User: What is the target?

Advisor: It is a DUF4309 domain-containing protein from Kroppenstedtia, possibly just one domain of it. The binder is a nanobody.

User: Here are the starting sequences.

Target: MRDFRFELNNANIEALKKGEISGFPVQLGDDENRVKKVLGKPDQRKDDGQGQITLSYPNYELSLVDYEGVGVEMKKLKVPVVKAVSFPVQMTKSDIEAVMGKPSDQRVLRPNYPELEYQLGRYDLLFLTTQERKVFEGPYDELYFVDSRT

Nanobody: QVQLVESGGGSVQAGGSLRLSCAASGNTSKLNVYGWFRQAPGKEREGVAALNKKLLQLYYADSVKGRFTVSLDNAKNTVYLQMNSLKPEDTALYYCAAGEASVFFDWSDPADYQYWGQGTQVTVSA

Folding the sequences together gives this model.
Amino acid sequence: MRDFRFELNNANIEALKKGEISGFPVQLGDDENRVKKVLGKPDQRKDDGQGQITLSYPNYELSLVDYEGVGVEMKKLKVPVVKAVSFPVQMTKSDIEAVMGKPSDQRVLRPNYPELEYQLGRYDLLFLTTQERKVFEGPYDELYFVDSRT
Amino acid sequence: QVQLVESGGGSVQAGGSLRLSCAASGNTSKLNVYGWFRQAPGKEREGVAALNKKLLQLYYADSVKGRFTVSLDNAKNTVYLQMNSLKPEDTALYYCAAGEASVFFDWSDPADYQYWGQGTQVTVSA
């Protein structure tokens, strides 16, 4: 499934609430050993030396961390685990709302970088722009699915 | 509408440790990033460490990697900077900062943080 392509639709929303991506063999929280077993070797592995690892595949990226927790006691992990998955998209706010409904929050990051957030319990779905946009309508070109541990 | 209050600064000998705290109060629900900056006399303010709580991403300046640790107590809205193996060149006024960014931001650019504390002094003697 290293060539998997994500498509946002009503059928896959319920899986996202459980930390799963329909038709994708990796879920948030999987360790890197499982990722390599089911997806094979990434096209690129970037280790920032600070406990964050990015695995790049043809149509998605996995963000892994080698630590757990956000609170006072952060614990080092022996094997990094998947914290987020990002997919390219090309969707307006109207396109996204037709599937997801109204966002849980929306904000502007630096002038002209709007973001839509959907809170799905433990998990969040974020729609982002990689280019300046003067309006919230977008288009949005990147989607992040992340374990927020809220 | 957000207030940040630093504490834990002080004087210590080289090789020692200090733990800085930064308590956030007010409308903290939109805060996604927390940063520590420092400024020594005659130098520009520089990023030291930062945390993005949305993506659970940590950032460190090369000069502090392996010695400093940023963490967050989300229940108390308090961010910490644990500073170990301190060196005289770590002497500076340390600032806590917070922002609303979630993914795309420059963790080391002060312009990406909307809220700032007054600073706490750290002095490391040889």
């Amino acid at each position: 499934m290293r060539d998997f392509r994500f498509e946002l639709n009503n059928a896959n929303i319920e899986a996202l609430k459980k930390g799963e991506i329909s038709g994708f063999p990796v879920q948030l929280g999987d360790d890197e050993n499982r990722v390599k077993k089911v997806l094979g070797k990434p096209d690129q592995r970037k280790d920032d030396g600070q406990g964050q690892i990015t695995l790049s595949y043809p149509n998605y990226e996995l963000s892994l961390v080698d630590y757990e927790g956000v609170g006072v006691e952060m614990k080092k992990l022996k094997v990094p685990v998947v914290k987020a998955v990002s997919f390219p998209v090309q969707m307006t706010k109207s396109d996204i709302e037709a599937v997801m409904g109204k966002p849980s929050d929306q904000r502007v990051l630096r002038p002209n970088y709007p973001e839509l957030e959907y809170q799905l319990g433990r998990y969040d779905l974020l729609f982002l722009t990689t280019q300046e946009r003067k309006v919230f309508e977008g288009p949005y070109d990147e989607l992040y699915f992340v374990d927020s541990r809220t | 509408q957000v207030q940040l209050v630093e504490s834990g600064g002080g004087s210590v000998q080289a090789g020692g440790s200090l733990r800085l705290s930064c308590a956030a109060s007010g409308n903290t629900s939109k805060l996604n990033v927390y940063g520590w900056f420092r400024q020594a006399p005659g130098k520009e303010r520089e990023g030291v460490a930062a945390l993005n709580k949305k993506l659970l991403q940590l950032y460190y300046a090369d000069s502090v990697k392996g010695r400093f640790t940023v963490s967050l107590d989300n229940a108390k809205n308090t961010v910490y900077l644990q500073m170990n193996s301190l060196k005289p060149e770590d002497t500076a006024l340390y600032y806590c900062a917070a922002g609303e960014a979630s993914v795309f931001f420059d963790w080391s650019d002060p312009a990406d943080y909307q809220y700032w504390g007054q600073g706490t002094q750290v002095t490391v003697s040889a």

Where is the site?

Advisor: It spans the target's strands and adjoining loops, with CDR2 near target Tyr67 and CDR3 near target Leu128. Numbering is sequential along each chain. All structures and binding effects here are model predictions, not experimental findings. Each mutant is built on and compared with the reference, the best design so far.

User: In CDR3, Phe105 has no steady target contact. Does the F105R mutant hold on more tightly?

Advisor: The prediction is yes, and it becomes the reference. Arg105 packs against target Arg110 and Tyr113. No salt bridge appears, so the benefit may come from its reach and its flat guanidinium group, which can stack on such side chains.

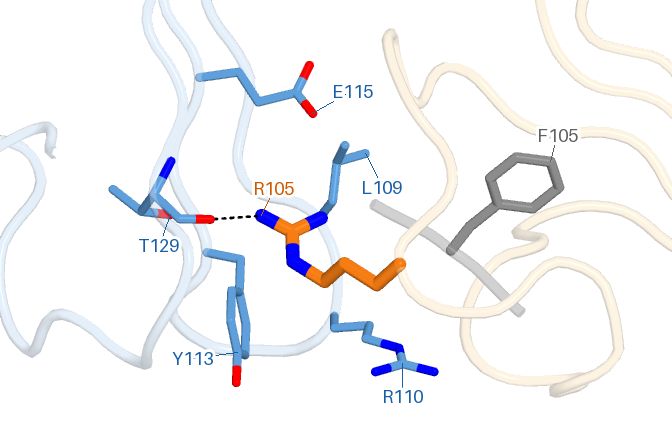
F105R, with the old side chain gray, the new one orange, and target residues including Arg110 and Tyr113 blue. In every panel, a dashed line is a polar contact in that particular model; the discussion ignores those that don't recur across predictions.

User: Ala111 in CDR3 rests against target Arg110. Is binding lost with A111E?

Advisor: No, it's predicted to be preserved, and the reference stays. Glu111 only grazes Arg110, so the opposite charges do not form a salt bridge.

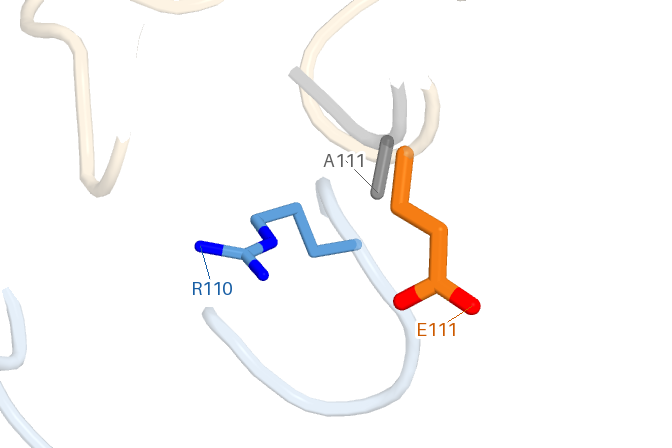
A111E beside target Arg110.

User: Would A111T, at that same contact, hurt how the binder sticks?

Advisor: No real effect is expected. Thr111 hydrogen-bonds to target Arg110, but perhaps that merely replaces a bond to water. Alanine stays.

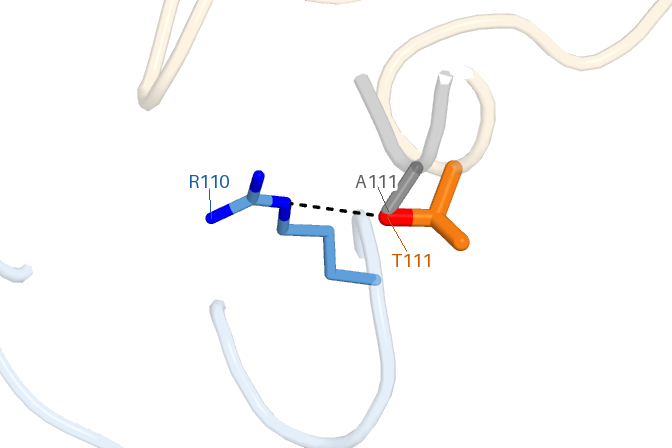
A111T with target Arg110.

User: Leu55 in CDR2 packs on target Val146. Is the L55W mutant a worse binder than the reference?

Advisor: Yes, it is predicted to be worse, so it is dropped. Trp55 touches target Lys83, Ala84, Tyr144 and Val146, but binder Leu56, Leu72 and Val103 each lose a contact. The large indole may nudge its neighbors out of place.

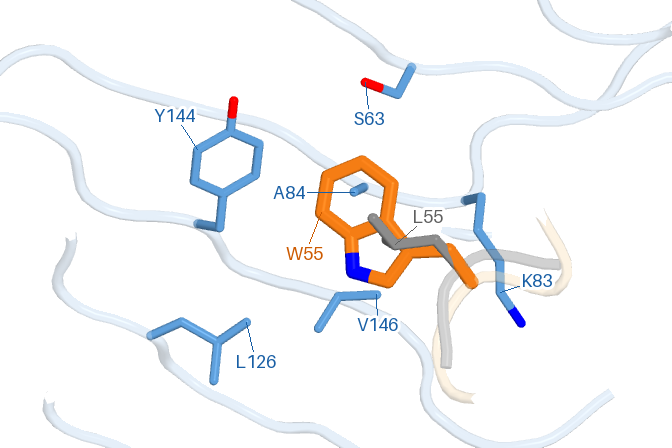
L55W among target Lys83, Ala84, Tyr144 and Val146.

User: In CDR3, Ala101 grazes target Leu109 and Glu115, while Asp109 forms a salt bridge with target Arg110. Can I order A101W+D109W without worrying about losing binding?

Advisor: No, predicted binding drops, and the reference stands. Trp101 packs on target Leu109, but binder Trp109 finds no steady partner, and binder Arg105 leaves Arg110. The lost salt bridge is a plausible cause, though neither mutation is tried alone.

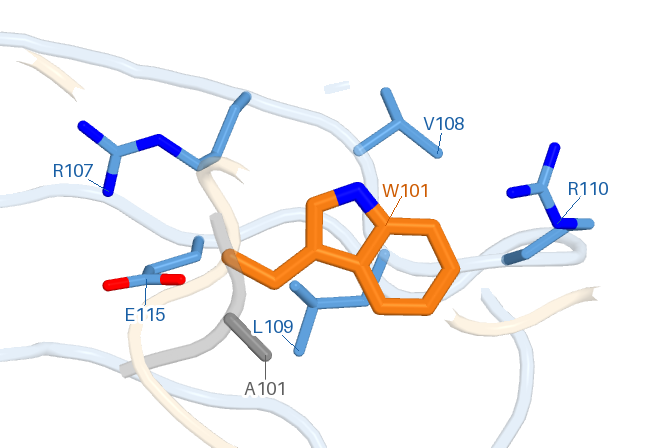
A101W near target Arg107, Leu109 and Glu115.

User: Back to Leu55, against target Val146. Does L55Y give a tighter grip?

Advisor: Seemingly not; the modelled grip stays similar, so leucine remains. Tyr55 hydrogen-bonds to target Asp124, makes a backbone hydrogen bond with Lys83, and packs on Leu126, Val146 and Ser148. However, binder Lys54 loses its salt bridge to Asp124, and binder Lys30 its bridge to target Asp105. Gains and losses may cancel.

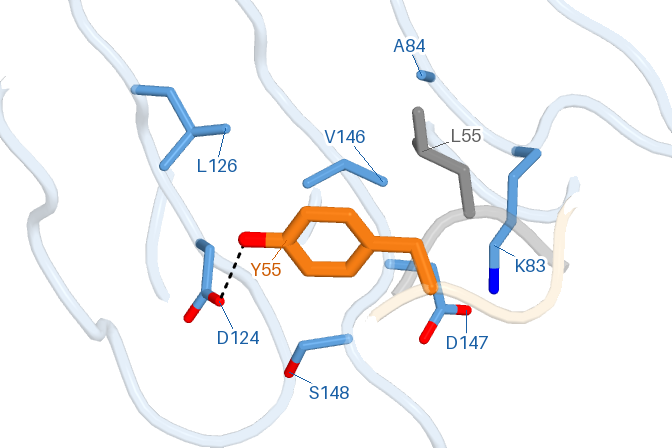
L55Y among target Lys83, Asp124, Leu126 and Val146.

User: In CDR2, Leu56 has a backbone hydrogen bond to target Tyr67 and packs on Gly69, Val70 and Lys83. Gln57 lies against target Gln52. Is binding lost with L56S+Q57G?

Advisor: No, a gain is predicted, and this becomes the reference, with Arg105 retained. Ser56 keeps the backbone bond and adds a hydrogen bond to target Lys83. Gly57 makes only glancing contacts, while binder Leu58 now reaches target Val70. A hydroxyl may suit the lysine, and glycine may let the loop settle, but their contributions can't be separated.

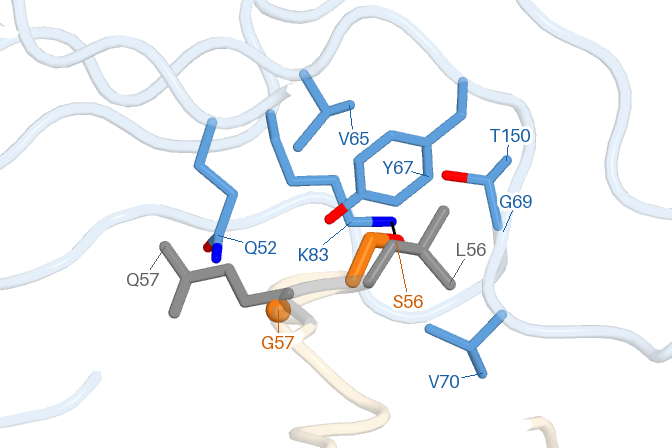
L56S+Q57G near target Gln52, Tyr67, Val70 and Lys83.

User: Leu55 now packs on target Tyr144 and Val146, and Asp106 in CDR3 just brushes target Arg110. Would L55N+D106E hurt?

Advisor: Probably not; computed binding is about level, and neither is kept. Asn55 hydrogen-bonds to target Tyr144, possibly offsetting the lost hydrophobic packing. Glu106 still only brushes Arg110.

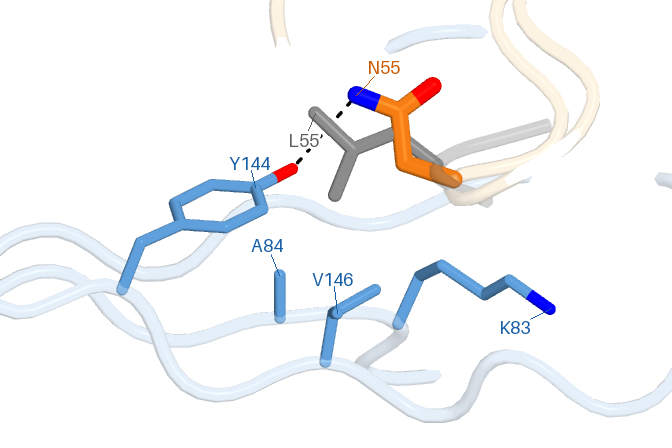
L55N near target Tyr144 and Val146.

User: Ser56 bonds to target Tyr67 and Lys83, and Arg105 lies on target Arg110 and Tyr113. Is S56V+R105Y worse than the reference?

Advisor: Yes, far worse in the predictions, so it is discarded. Val56 keeps the backbone bond to Tyr67 but cannot hydrogen-bond to the Lys83 side chain. Tyr105 touches the same residues as arginine did. Losing the serine hydroxyl may matter, but the contacts hardly explain so large a fall, and either mutation could be responsible.

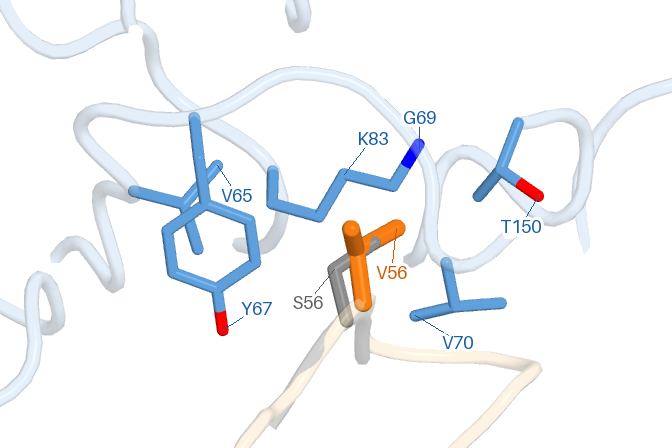
S56V near target Tyr67, Gly69 and Lys83.

User: Asp112 in CDR3 packs on target Arg110 and forms a salt bridge with it. Can I safely order D112L?

Advisor: No, binding is expected to drop, so aspartate stays. Leu112 only skims target Leu109, and binder Arg105 loses its contact with Arg110. This single mutation suggests that the acid both anchors Arg110 and positions it for Arg105.

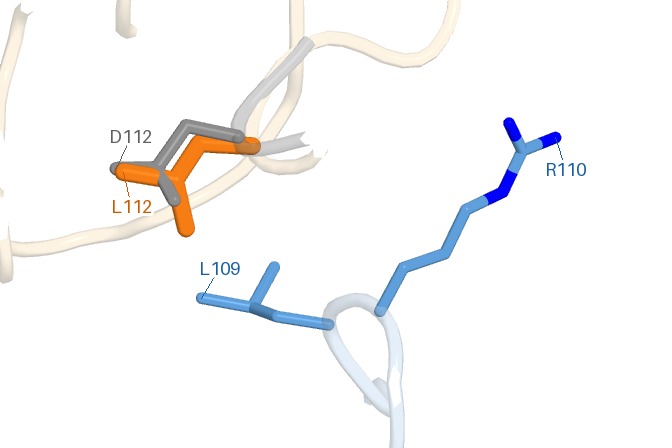
D112L near target Leu109 and Arg110.

User: Leu58 in CDR2 makes backbone hydrogen bonds with target Gln52 and Tyr67 and packs on Tyr67, Val70 and Met74. Ala101 touches target Leu109. Does L58T+A101V hold on more tightly?

Advisor: Seemingly not; its predicted grip loosens, and the reference stays. Thr58 retains only the bond to Gln52, while Val101 still touches Leu109. Threonine is probably too short and polar for that hydrophobic patch, though the valine may contribute too.

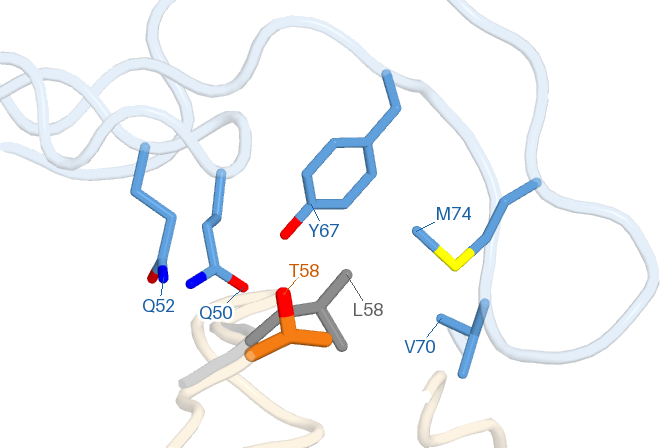
L58T near target Gln52, Tyr67, Val70 and Met74.

User: In CDR3, Glu100 forms a salt bridge with target Arg107. Ser102 hydrogen-bonds to target Arg107 and Glu115 and touches Leu126. Is binding lost with E100D+S102L?

Advisor: No, it's preserved in the model, but the pair isn't adopted. Asp100 trades the salt bridge for packing and a backbone hydrogen bond with Arg107. Leu102 keeps a backbone bond to Glu115 and packs on target Arg107, Glu115, Glu117 and Leu126. That wider contact may compensate for the lost polar interactions.

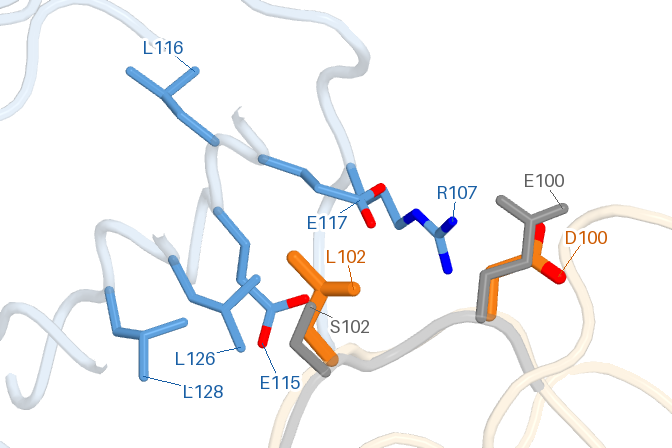
E100D+S102L near target Arg107, Glu115, Glu117 and Leu126.

User: Lys30 in CDR1 has a salt bridge to target Asp105, and Val103 in CDR3 packs on target Leu128 and Tyr144. Would K30Y+V103N hurt?

Advisor: Yes, it's predicted to hurt, and it is set aside. Tyr30 touches Asp105 without pairing charges, Asn103 barely reaches the hydrophobic patch, and binder Glu100 loses its bridge to target Arg107. A polar amide seems poorly matched to that patch, but either mutation could carry the cost.

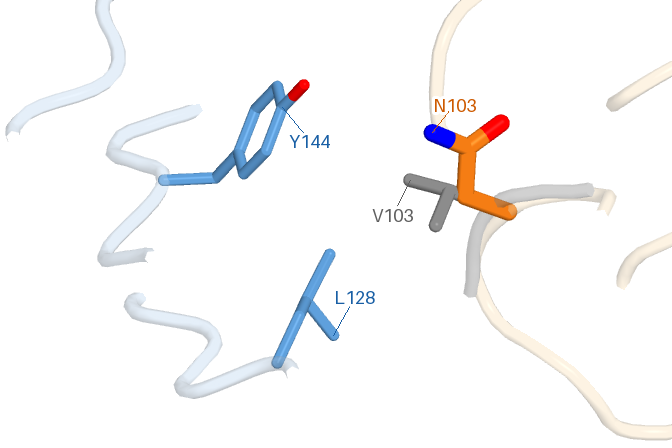
V103N near target Leu128 and Tyr144.

User: Returning to Ala111, against target Arg110, is A111N worse than the reference?

Advisor: No, it is computed to be equivalent, so alanine stays. Asn111 makes only faint contact with Arg110. With glutamate and threonine also neutral, this position seems to contribute little.

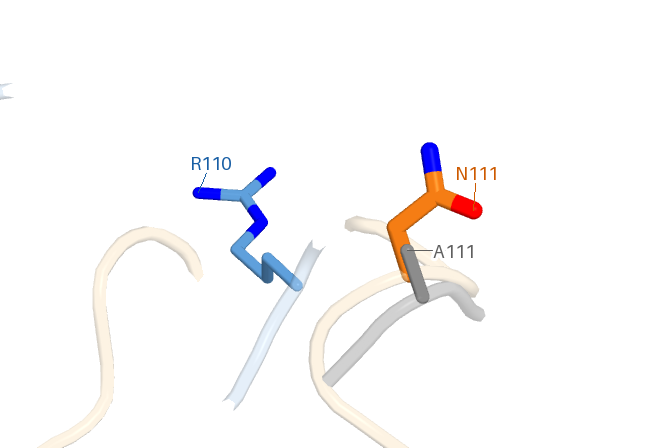
A111N beside target Arg110.

User: Ser56 hydrogen-bonds to target Lys83, and Asp112 pairs with target Arg110. Can I order S56Y+D112S without risking binding?

Advisor: No, predicted binding falls, and the reference is unchanged. Tyr56 spreads over target Val65, Tyr67 through Val70, and Lys83. It bonds to the Arg149 backbone but no longer to Lys83. Ser112 has no steady contact. The missing salt bridge could be enough, as D112L suggests, so the tyrosine's own effect is unclear.

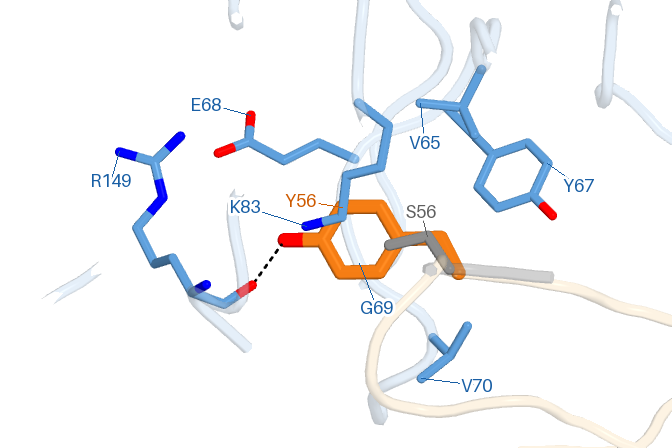
S56Y among target Val65, Tyr67, Val70, Lys83 and Arg149.

User: Lys54 in CDR2 forms salt bridges with target Glu117 and Asp124, and Leu58 sits on target Tyr67, Val70 and Met74. Does K54M+L58S bind more tightly?

Advisor: Seemingly not; its predicted grip is far weaker, and it is dropped. Met54 packs on target Asp124, Leu126 and Val146 but offers the acids no charge. Ser58 keeps only its backbone bond to target Gln52. Removing a charged anchor and a hydrophobic one together probably explains the size of the loss.

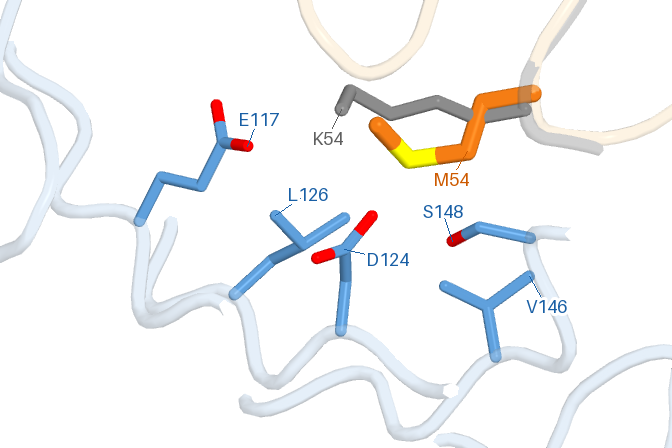
K54M near target Glu117, Asp124, Leu126 and Val146.

User: Which design is best overall?

Advisor: It is L56S+Q57G+F105R, predicted to bind far better than the start, with a confidently modelled interface.

Final sequence: QVQLVESGGGSVQAGGSLRLSCAASGNTSKLNVYGWFRQAPGKEREGVAALNKKLSGLYYADSVKGRFTVSLDNAKNTVYLQMNSLKPEDTALYYCAAGEASVFRDWSDPADYQYWGQGTQVTVSA

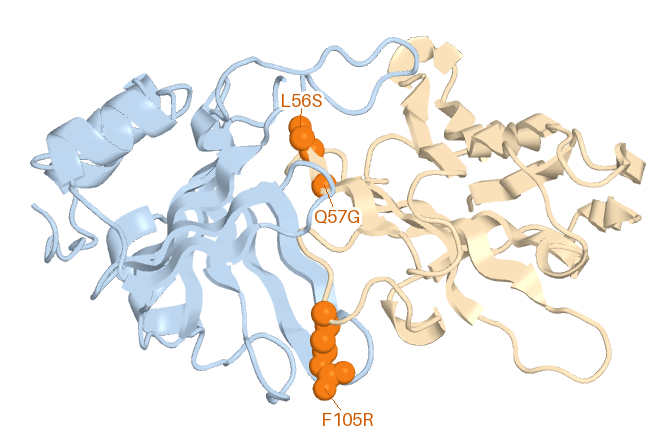
The final complex, with the target pale blue, the binder pale orange and side chains that differ from the start as orange spheres.

User: What does this target want from a binder?

Advisor: In CDR3, the predictions favor an acid at 112 to pair with target Arg110, and arginine at 105 to lie on target Arg110 and Tyr113. In CDR2, they favor serine at 56, bonded to target Lys83, together with glycine at 57.

They also favor keeping binder Lys54 for target Glu117 and Asp124, Leu58 for target Tyr67, Val70 and Met74, Val103 for target Leu128 and Tyr144, and Lys30 for target Asp105. That evidence comes from double mutants, so each residue's share is uncertain.

Binder position 111 is tolerant, and 55 accepts tyrosine or, in a double mutant, asparagine. The predictions argue against tryptophan at 55, removing the charge at 54 or 112, and small polar residues at 58 or 103. Extra contacts alone do not reliably improve modelled binding, especially when they displace existing ones.